Side-chain variants of a minibinder against a Clostridium head decoration protein

The target is a head decoration protein from Clostridium, and the binder is an 82-residue minibinder.

Target sequence: MDLFKKEGEFIPDSLFAGNDIPVLVEGITIASGQKLKRGTVIGIVTESKLAKKVDSSVSDGSENPECILTDDVDATNANVKSTGYISGYFNRSSLIVGDSDNIETYKNKLRILGIFVK

Starting design: SNYMRFKLAIEFEGRKVKVIMDQEDPKSFLFIILVDEPLTKREIELLKIASREIVRENFGIEGEAKDRYNEESGPLGIAVKQ

Predicted starting complex, target first:
């Protein structure tokens, strides 16, 4: 059968705060050694161009937010292609940063990118 | 309240294509399609039809499908909105 087959996994979600800001998406590659959830704030390592959970304690470029991860990714053993939201209006409570980190650290940088936090 | 999302496997011309659908509001849906190879205009139109059908069948909504973004080697974004 070469026609469309539709198989779906139903997942309730609370990431979006509203539709006031159009949601745009870009391709990213998640660096190996990570297992990340939808809503993780993502930075990009400048040299490798690989995506990591944003971390304010580093200086490799991934201390700066770039996008919001669109879907759960298991990159434990390999780099994994995925996508990130590069614009939109998001619920603060659904955004994920590291345990020792604070979304407020990134809010202004996200806003400049067109990523708004409710 | 919460919006819905689906992870979908679509078989397209004998190929499987990974699709993520995000519900942006009650009547607006964004399909994010991961591709390794460029899609033809015909393939994009077929994916628009499939996206509309998925929304109709799962949400009971008849919407129009439009490209939101379509980069040759990047993700394809199709918006379905009533």
């Amino acid at each position: 059968m070469d026609l469309f087959k539709k198989e779906g996994e139903f997942i309730p979600d609370s990431l979006f705060a509203g539709n006031d800001i159009p949601v745009l998406v870009e391709g990213i590659t998640i660096a190996s050694g990570q297992k990340l959830k939808r809503g993780t704030v993502i930075g990009i390592v400048t040299e490798s161009k690989l995506a990591k959970k944003v971390d304010s304690s580093v200086s490799d470029g991934s201390e700066n937010p770039e996008c919001i991860l669109t879907d759960d990714v298991d990159a434990t053993n390999a780099n994994v292609k995925s996508t990130g939201y590069i614009s939109g209006y998001f619920n603060r409570s659904s955004l994920i940063v590291g345990d020792s980190d604070n979304i407020e650290t990134y809010k202004n940088k996200l806003r400049i990118l067109g990523i708004f936090v409710k | 309240s919460n919006y819905m999302r689906f992870k979908l496997a679509i078989e397209f011309e004998g190929r499987k294509v990974k699709v993520i659908m995000d519900q942006e509001d009650p009547k607006s849906f964004l399909f994010i399609i991961l591709v390794d190879e460029p899609l033809t205009k015909r393939e994009i139109e077929l994916l628009k039809i499939a996206s509309r059908e998925i929304v109709r069948e799962n949400f009971g909504i008849e919407g129009e499908a439009k490209d939101r973004y379509n980069e040759e080697s990047g993700p394809l974004g199709i918006a379905v909105k009533q």

All structures and changes in binding described here are computed, not measured.

The starting design lays its first strand alongside the target's N-terminal stretch, pairing backbone to backbone between target Glu7 and Asp13. From this strand, binder Met4 and Phe6 rest against target Phe10, while Arg5 and Lys7 form salt bridges with target Asp71. The binder's helix meets target Phe4 and Lys6. Further across the sheet, binder Asp22 engages target Arg38 and Tyr85, and the third strand covers target Val23, Val25 and Thr83. Each candidate is compared with the reference, meaning the best design so far, which at first is the starting design.

1. Phe6Ala and Glu24Thr together give a form predicted to perform far better than the reference. On the first strand, Phe6 lies against target Glu9 and Phe10, whereas alanine touches only Phe10. On the second, Glu24 skirts target Phe16, Asn19 and Val23, and threonine settles onto Val23. Less bulk at the strand pairing may relieve crowding, and an uncharged residue may better suit the largely nonpolar patch, but the effects cannot be separated. Both mutations are carried forward.

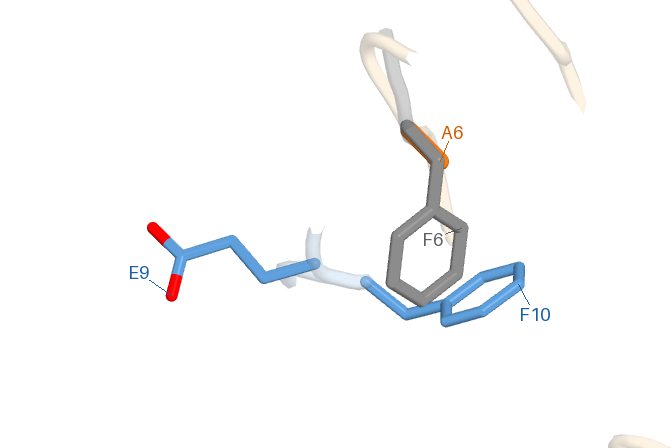
Phe6Ala beside target Glu9 and Phe10, with the old side chain in gray, the new one in orange and target residues in blue. Here and below, any dashes link polar atoms that lie close in one sampled model; the text counts only contacts that most of the models share.

2. With Ala9Gly and Phe59Met, the binder is predicted to bind far more loosely. Position 9, on the first strand, keeps its backbone hydrogen bond to target Glu7, and position 59, on the helix, still touches target Phe10, so these contacts explain little. Glycine may make the strand too flexible, or methionine may be a poorer partner for Phe10 than an aromatic ring. The reference stands.

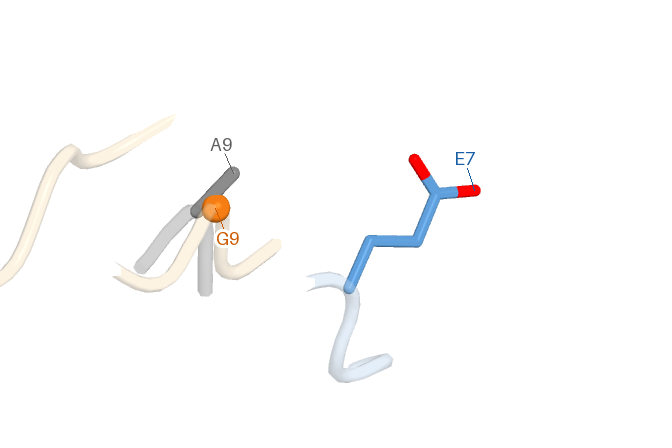
Ala9Gly beside target Glu7.

3. The Ala6Met and Leu30Met variant shows greatly reduced predicted binding. Met6 spreads beyond target Phe10 to Gly8 and Glu9, while the neighboring binder residues Lys7 and Leu8 lose their packing on target Asp71 and Gly8. This is consistent with a long side chain disturbing the paired strands. Position 30, on the third strand, only grazes target Val23 in either form, though it may share responsibility. Neither mutation is kept.

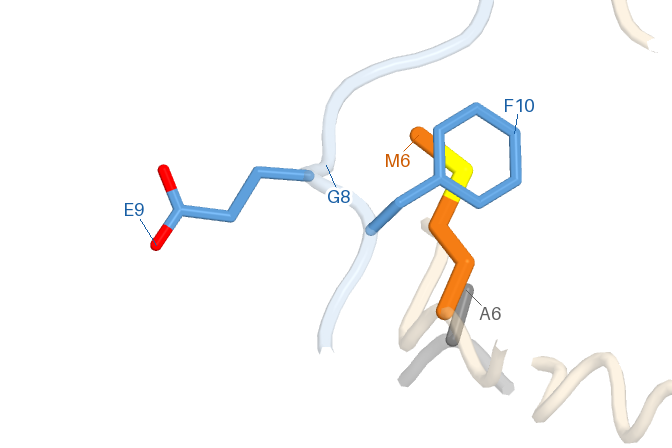
Ala6Met with target Gly8, Glu9 and Phe10.

4. The Ala50Gln and Arg68Tyr mutant looks, in the prediction, like a large step backward. On the helix, Ala50 sits against target Phe4, but glutamine gives this up and merely brushes target Met1. Binder Ile10 also leaves Phe4, and the backbone bond from Ala9 to target Glu7 disappears, suggesting that glutamine does not fit here. On the fourth strand, Tyr68 makes fuller contact with target Leu24 than arginine does, but removes a positive charge. The reference is unchanged.

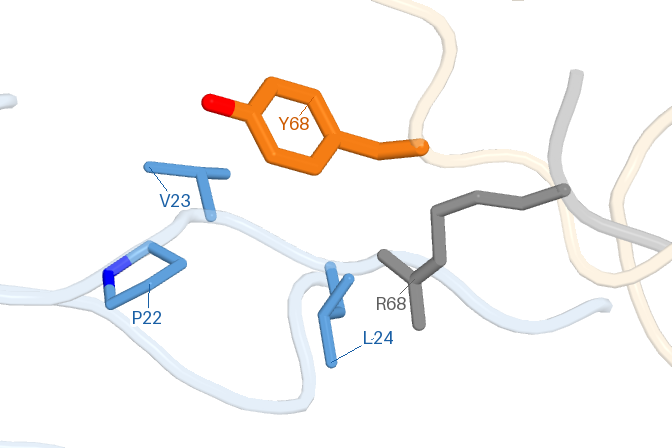
Arg68Tyr near target Pro22, Val23 and Leu24, with the old binder laid onto the new pose.

5. Ala9Ile and Phe12Val leave the binder's predicted hold on the target tighter. Both lie on the first strand. Ile9 makes the same backbone bond to target Glu7 as alanine, while Val12 retains only a trace of phenylalanine's contact with target Phe4. Elsewhere, binder Ser1 comes to rest on target Pro12, Asp13 and Ser14. Contacts at the mutated sites do not explain the gain, but β-branched residues favor an extended backbone and may steady the strand. Both mutations join the reference.

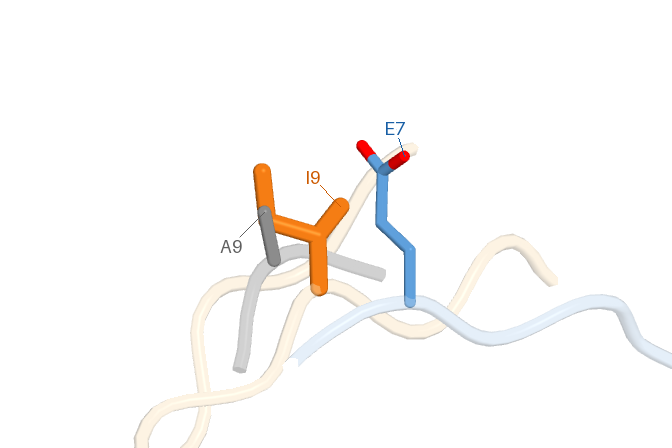
Ala9Ile beside target Glu7.

6. The Phe59Val and Arg68Ile form is predicted to perform far worse than the reference. Phe59 reaches from the helix to target Phe10, whereas the shorter valine finds no lasting partner. Arg68 lies against target Leu24, whereas isoleucine only skims target Val25. Either loss could matter. Read with candidates 2 and 4, the result suggests a preference for phenylalanine at 59 and arginine at 68, although neither position is changed alone. Both mutations are dropped.

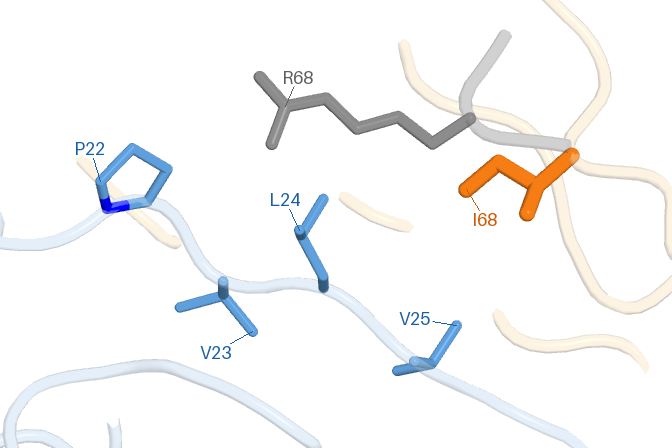
Arg68Ile with target Pro22, Val23, Leu24 and Val25.

7. With Pro75Val, the binder is predicted to bind more tightly. In the reference, this fifth-strand proline has no persistent contact with the target. Valine packs against target Thr83, and binder Leu34 gains contact with target Lys81 and Ser82. Because the mutation comes alone, the credit is its own. Valine probably helps by offering a compact nonpolar surface and by suiting a strand better than proline, which lacks a backbone NH. This candidate becomes the reference.

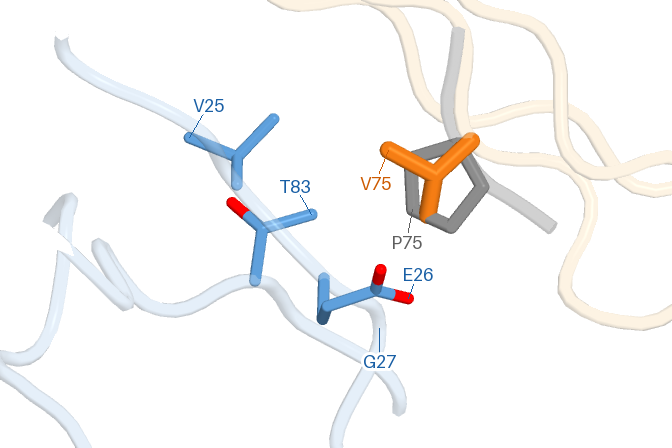
Pro75Val with target Val25, Glu26, Gly27 and Thr83.

8. The Thr24Ser variant shows essentially unchanged predicted binding. Threonine touches target Phe16 and Val23. Serine, a methyl group smaller, keeps Phe16, loses Val23 and gains a backbone hydrogen bond with target Gly18. The changes may offset each other, or the methyl group may contribute little. The reference retains Thr24.

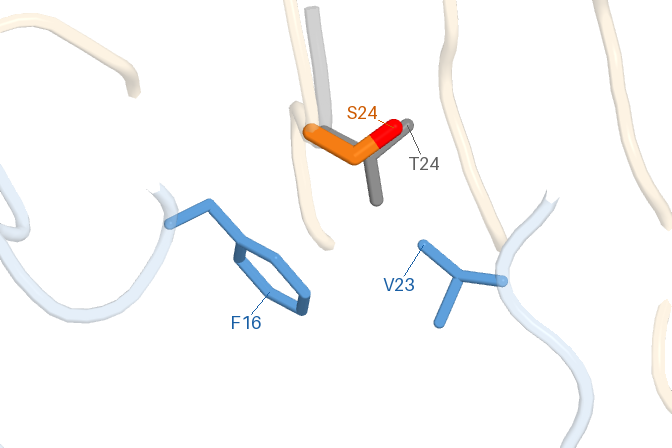
Thr24Ser beside target Phe16 and Val23.

9. The Asp25Ala and Ile33Ala mutant looks like an even trade in the prediction. On the second strand, Asp25 hydrogen-bonds to the backbone of target Asn19 and Asp20, but also brings its negative charge near that of Asp20. Alanine sheds both the bonds and the repulsion, which may roughly cancel, and still touches target Gly18 and Asp20. Position 33, on the third strand, has no regular target contact in either form. Neither mutation is adopted.

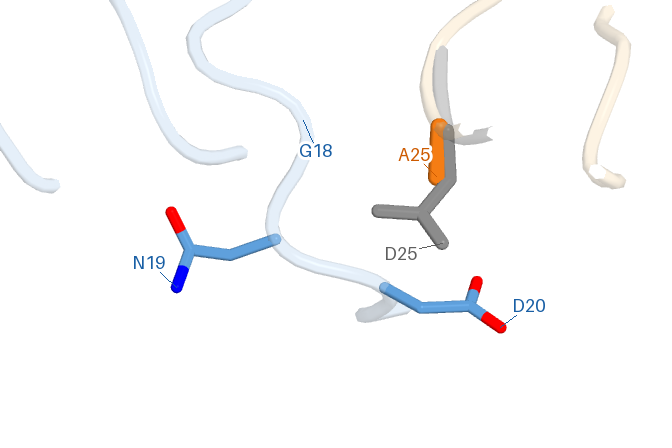
Asp25Ala with target Gly18, Asn19 and Asp20.

10. Ala6Trp and Ile9Asn leave the predicted hold looser. Where alanine touches only target Phe10, tryptophan also reaches Lys6, Gly8 and Glu9. As with methionine here, binder Lys7 and Leu8 lose packing, so the larger footprint seems to come at its neighbors' expense. Asn9 still hydrogen-bonds to target Glu7, but no longer backbone to backbone, which may weaken the strand pairing. The reference stays as it is.

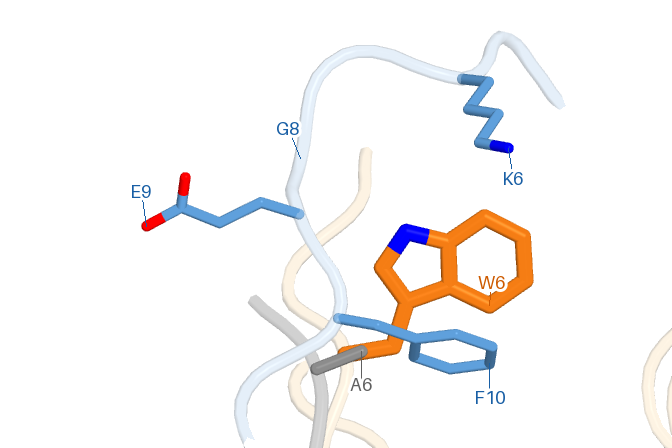
Ala6Trp with target Lys6, Gly8, Glu9 and Phe10.

11. The Tyr3Leu form is predicted to perform on a par with the reference. Near the start of the first strand, leucine preserves tyrosine's backbone bond with target Asp13 and its contact with Phe16, giving up only Gly18. The aromatic ring and its hydroxyl therefore appear dispensable. Tyr3 remains in the reference.

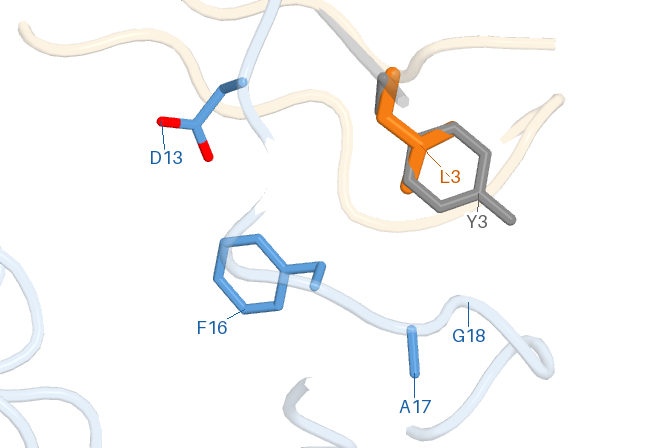
Tyr3Leu with target Asp13, Phe16, Ala17 and Gly18.

12. With Leu30Ile and Lys81Arg, the binder is expected to bind much as the reference does. Leu30 rests on target Val23 and Tyr85, while isoleucine only grazes Val23. The binder's Lys81, on the fifth strand, forms a salt bridge with target Asp20, which arginine exchanges for a glancing contact with Asn19. These losses seem inexpensive, or may be offset by a new backbone bond between binder Thr24 and target Gly18. Neither mutation is carried forward.

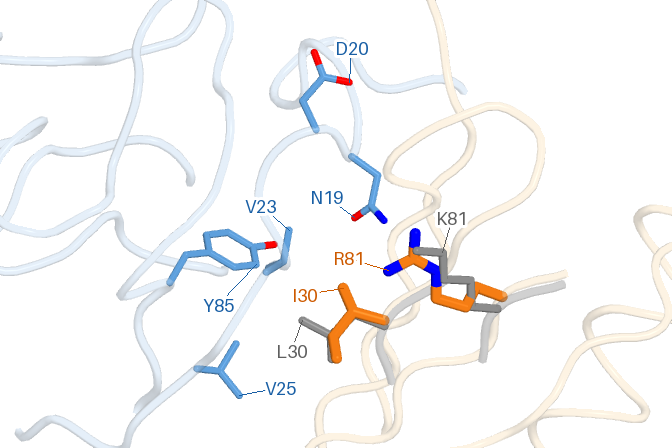
Leu30Ile and Lys81Arg with target Asn19, Asp20, Val23, Val25 and Tyr85.

13. The Tyr3Val and Ser73Gln variant shows about the same predicted binding. Val3 loses tyrosine's contacts with target Phe16 and Gly18 but keeps the backbone bond to Asp13, again suggesting that position 3 works mainly through its backbone. In a binder loop, Ser73 lies just within reach of target Gly27 and Lys81. The longer glutamine packs against Gly27 and hydrogen-bonds to its backbone, yet the pair brings no net benefit. The reference stands.

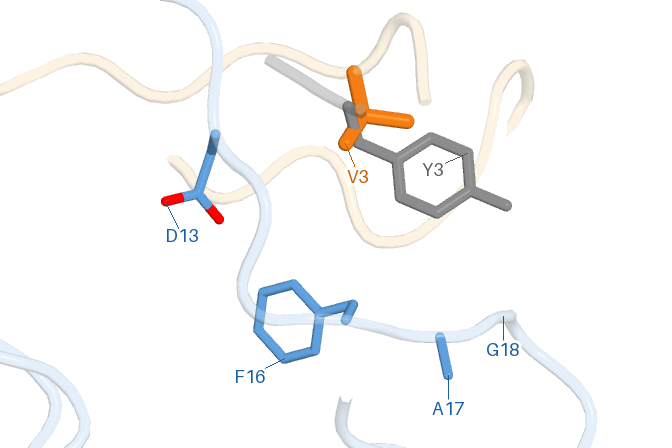
Tyr3Val with target Asp13, Phe16, Ala17 and Gly18.

14. The Glu11Leu and Leu30Trp mutant looks like a large setback in predicted binding. On the first strand, Leu11 keeps the backbone bond with target Lys5 and adds packing, but removes a negative charge near that lysine. Trp30 lies on target Val23 and Val25, where leucine covers Val23 and Tyr85, and binder Asp25 loses its bonds to the backbone of target Asn19 and Asp20. The bulky ring may shift this part of the interface, or the lost charge may be costly. Both mutations are discarded.

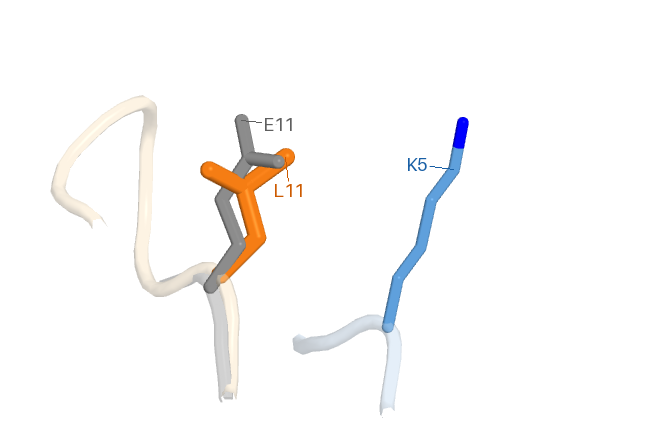
Glu11Leu beside target Lys5.

15. Ile20Thr and Asp25Ser, both on the second strand, leave the predicted hold about as it was. Threonine keeps little of isoleucine's contact with target Asp71. Ser25 gives up aspartate's bonds to the target backbone, but hydrogen-bonds to target Asp20 without charge repulsion. The first strand also adjusts, with Ile9 pairing to target Lys6 in place of Glu7, at no evident net cost. The reference is retained.

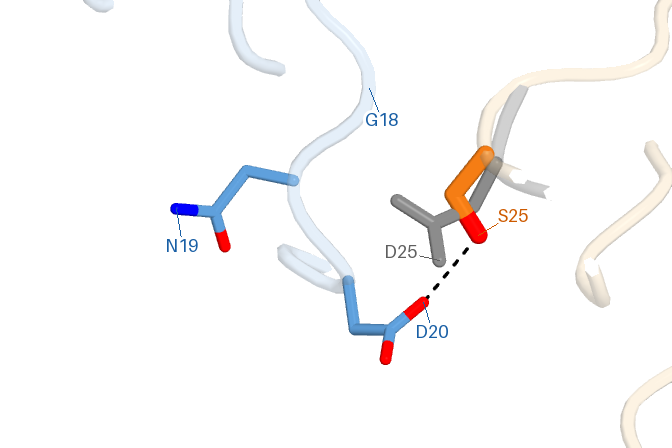
Asp25Ser with target Gly18, Asn19 and Asp20.

16. The Ile9Val and Ile20Ala form is predicted to perform about as well as the reference. Valine preserves the backbone bond to target Glu7 and is β-branched like isoleucine, which fits the idea that strand preference matters at position 9. Ala20 loses the contact with target Asp71, suggesting, as does candidate 15, that nonpolar packing against this charged residue is worth little. Neither mutation is kept.

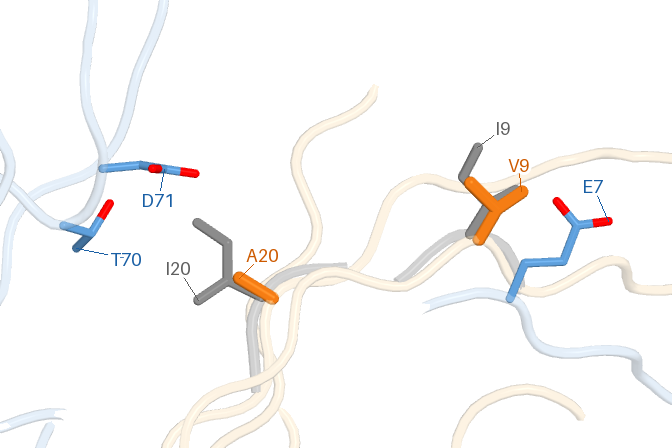
Ile9Val and Ile20Ala with target Glu7, Thr70 and Asp71.

The best design overall is candidate 7, which carries Phe6Ala, Ala9Ile, Phe12Val, Glu24Thr and Pro75Val. It is predicted to bind far better than the starting design, and its interface is modelled with confidence.

Final design: SNYMRAKLIIEVEGRKVKVIMDQTDPKSFLFIILVDEPLTKREIELLKIASREIVRENFGIEGEAKDRYNEESGVLGIAVKQ

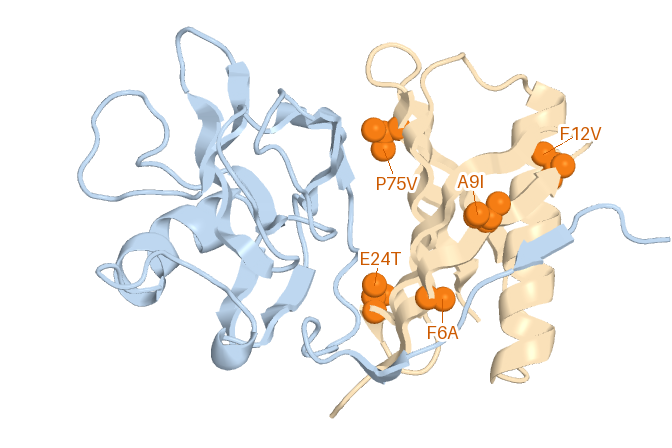
The final complex, with the target in pale blue, the binder in pale orange and the side chains that differ from the start as orange spheres.

For this target, the predictions favor a binder strand that pairs with the backbone from target Lys5 to Asp13, with a small residue at binder position 6 and isoleucine or valine at 9. Target Phe10 is best surrounded by binder Met4, Ala6, Met21, Ile54, Asn58 and an aromatic Phe59, while a small Ala50 accommodates target Phe4. Across the sheet, medium-sized nonpolar residues at binder positions 30, 32 and 75 cover target Val23, Val25, Thr83 and Tyr85. Valine at 75 is the only gain traced to a single mutation.

The favored design also matches charges, pairing binder Arg5 and Lys7 with target Asp71, binder Asp22 with target Arg38, and binder Arg68 with target Glu26, although none of these pairs is tested alone. Binder positions 3, 20, 24 and 25 tolerate smaller side chains.

The predictions disfavor designs with bulk at binder position 6, glycine or asparagine at 9, leucine at 11, methionine or tryptophan at 30, glutamine at 50, or replacements for Phe59 and Arg68. All of these cautions come from paired mutations, and the one against bulk at position 6 has the most repeated support.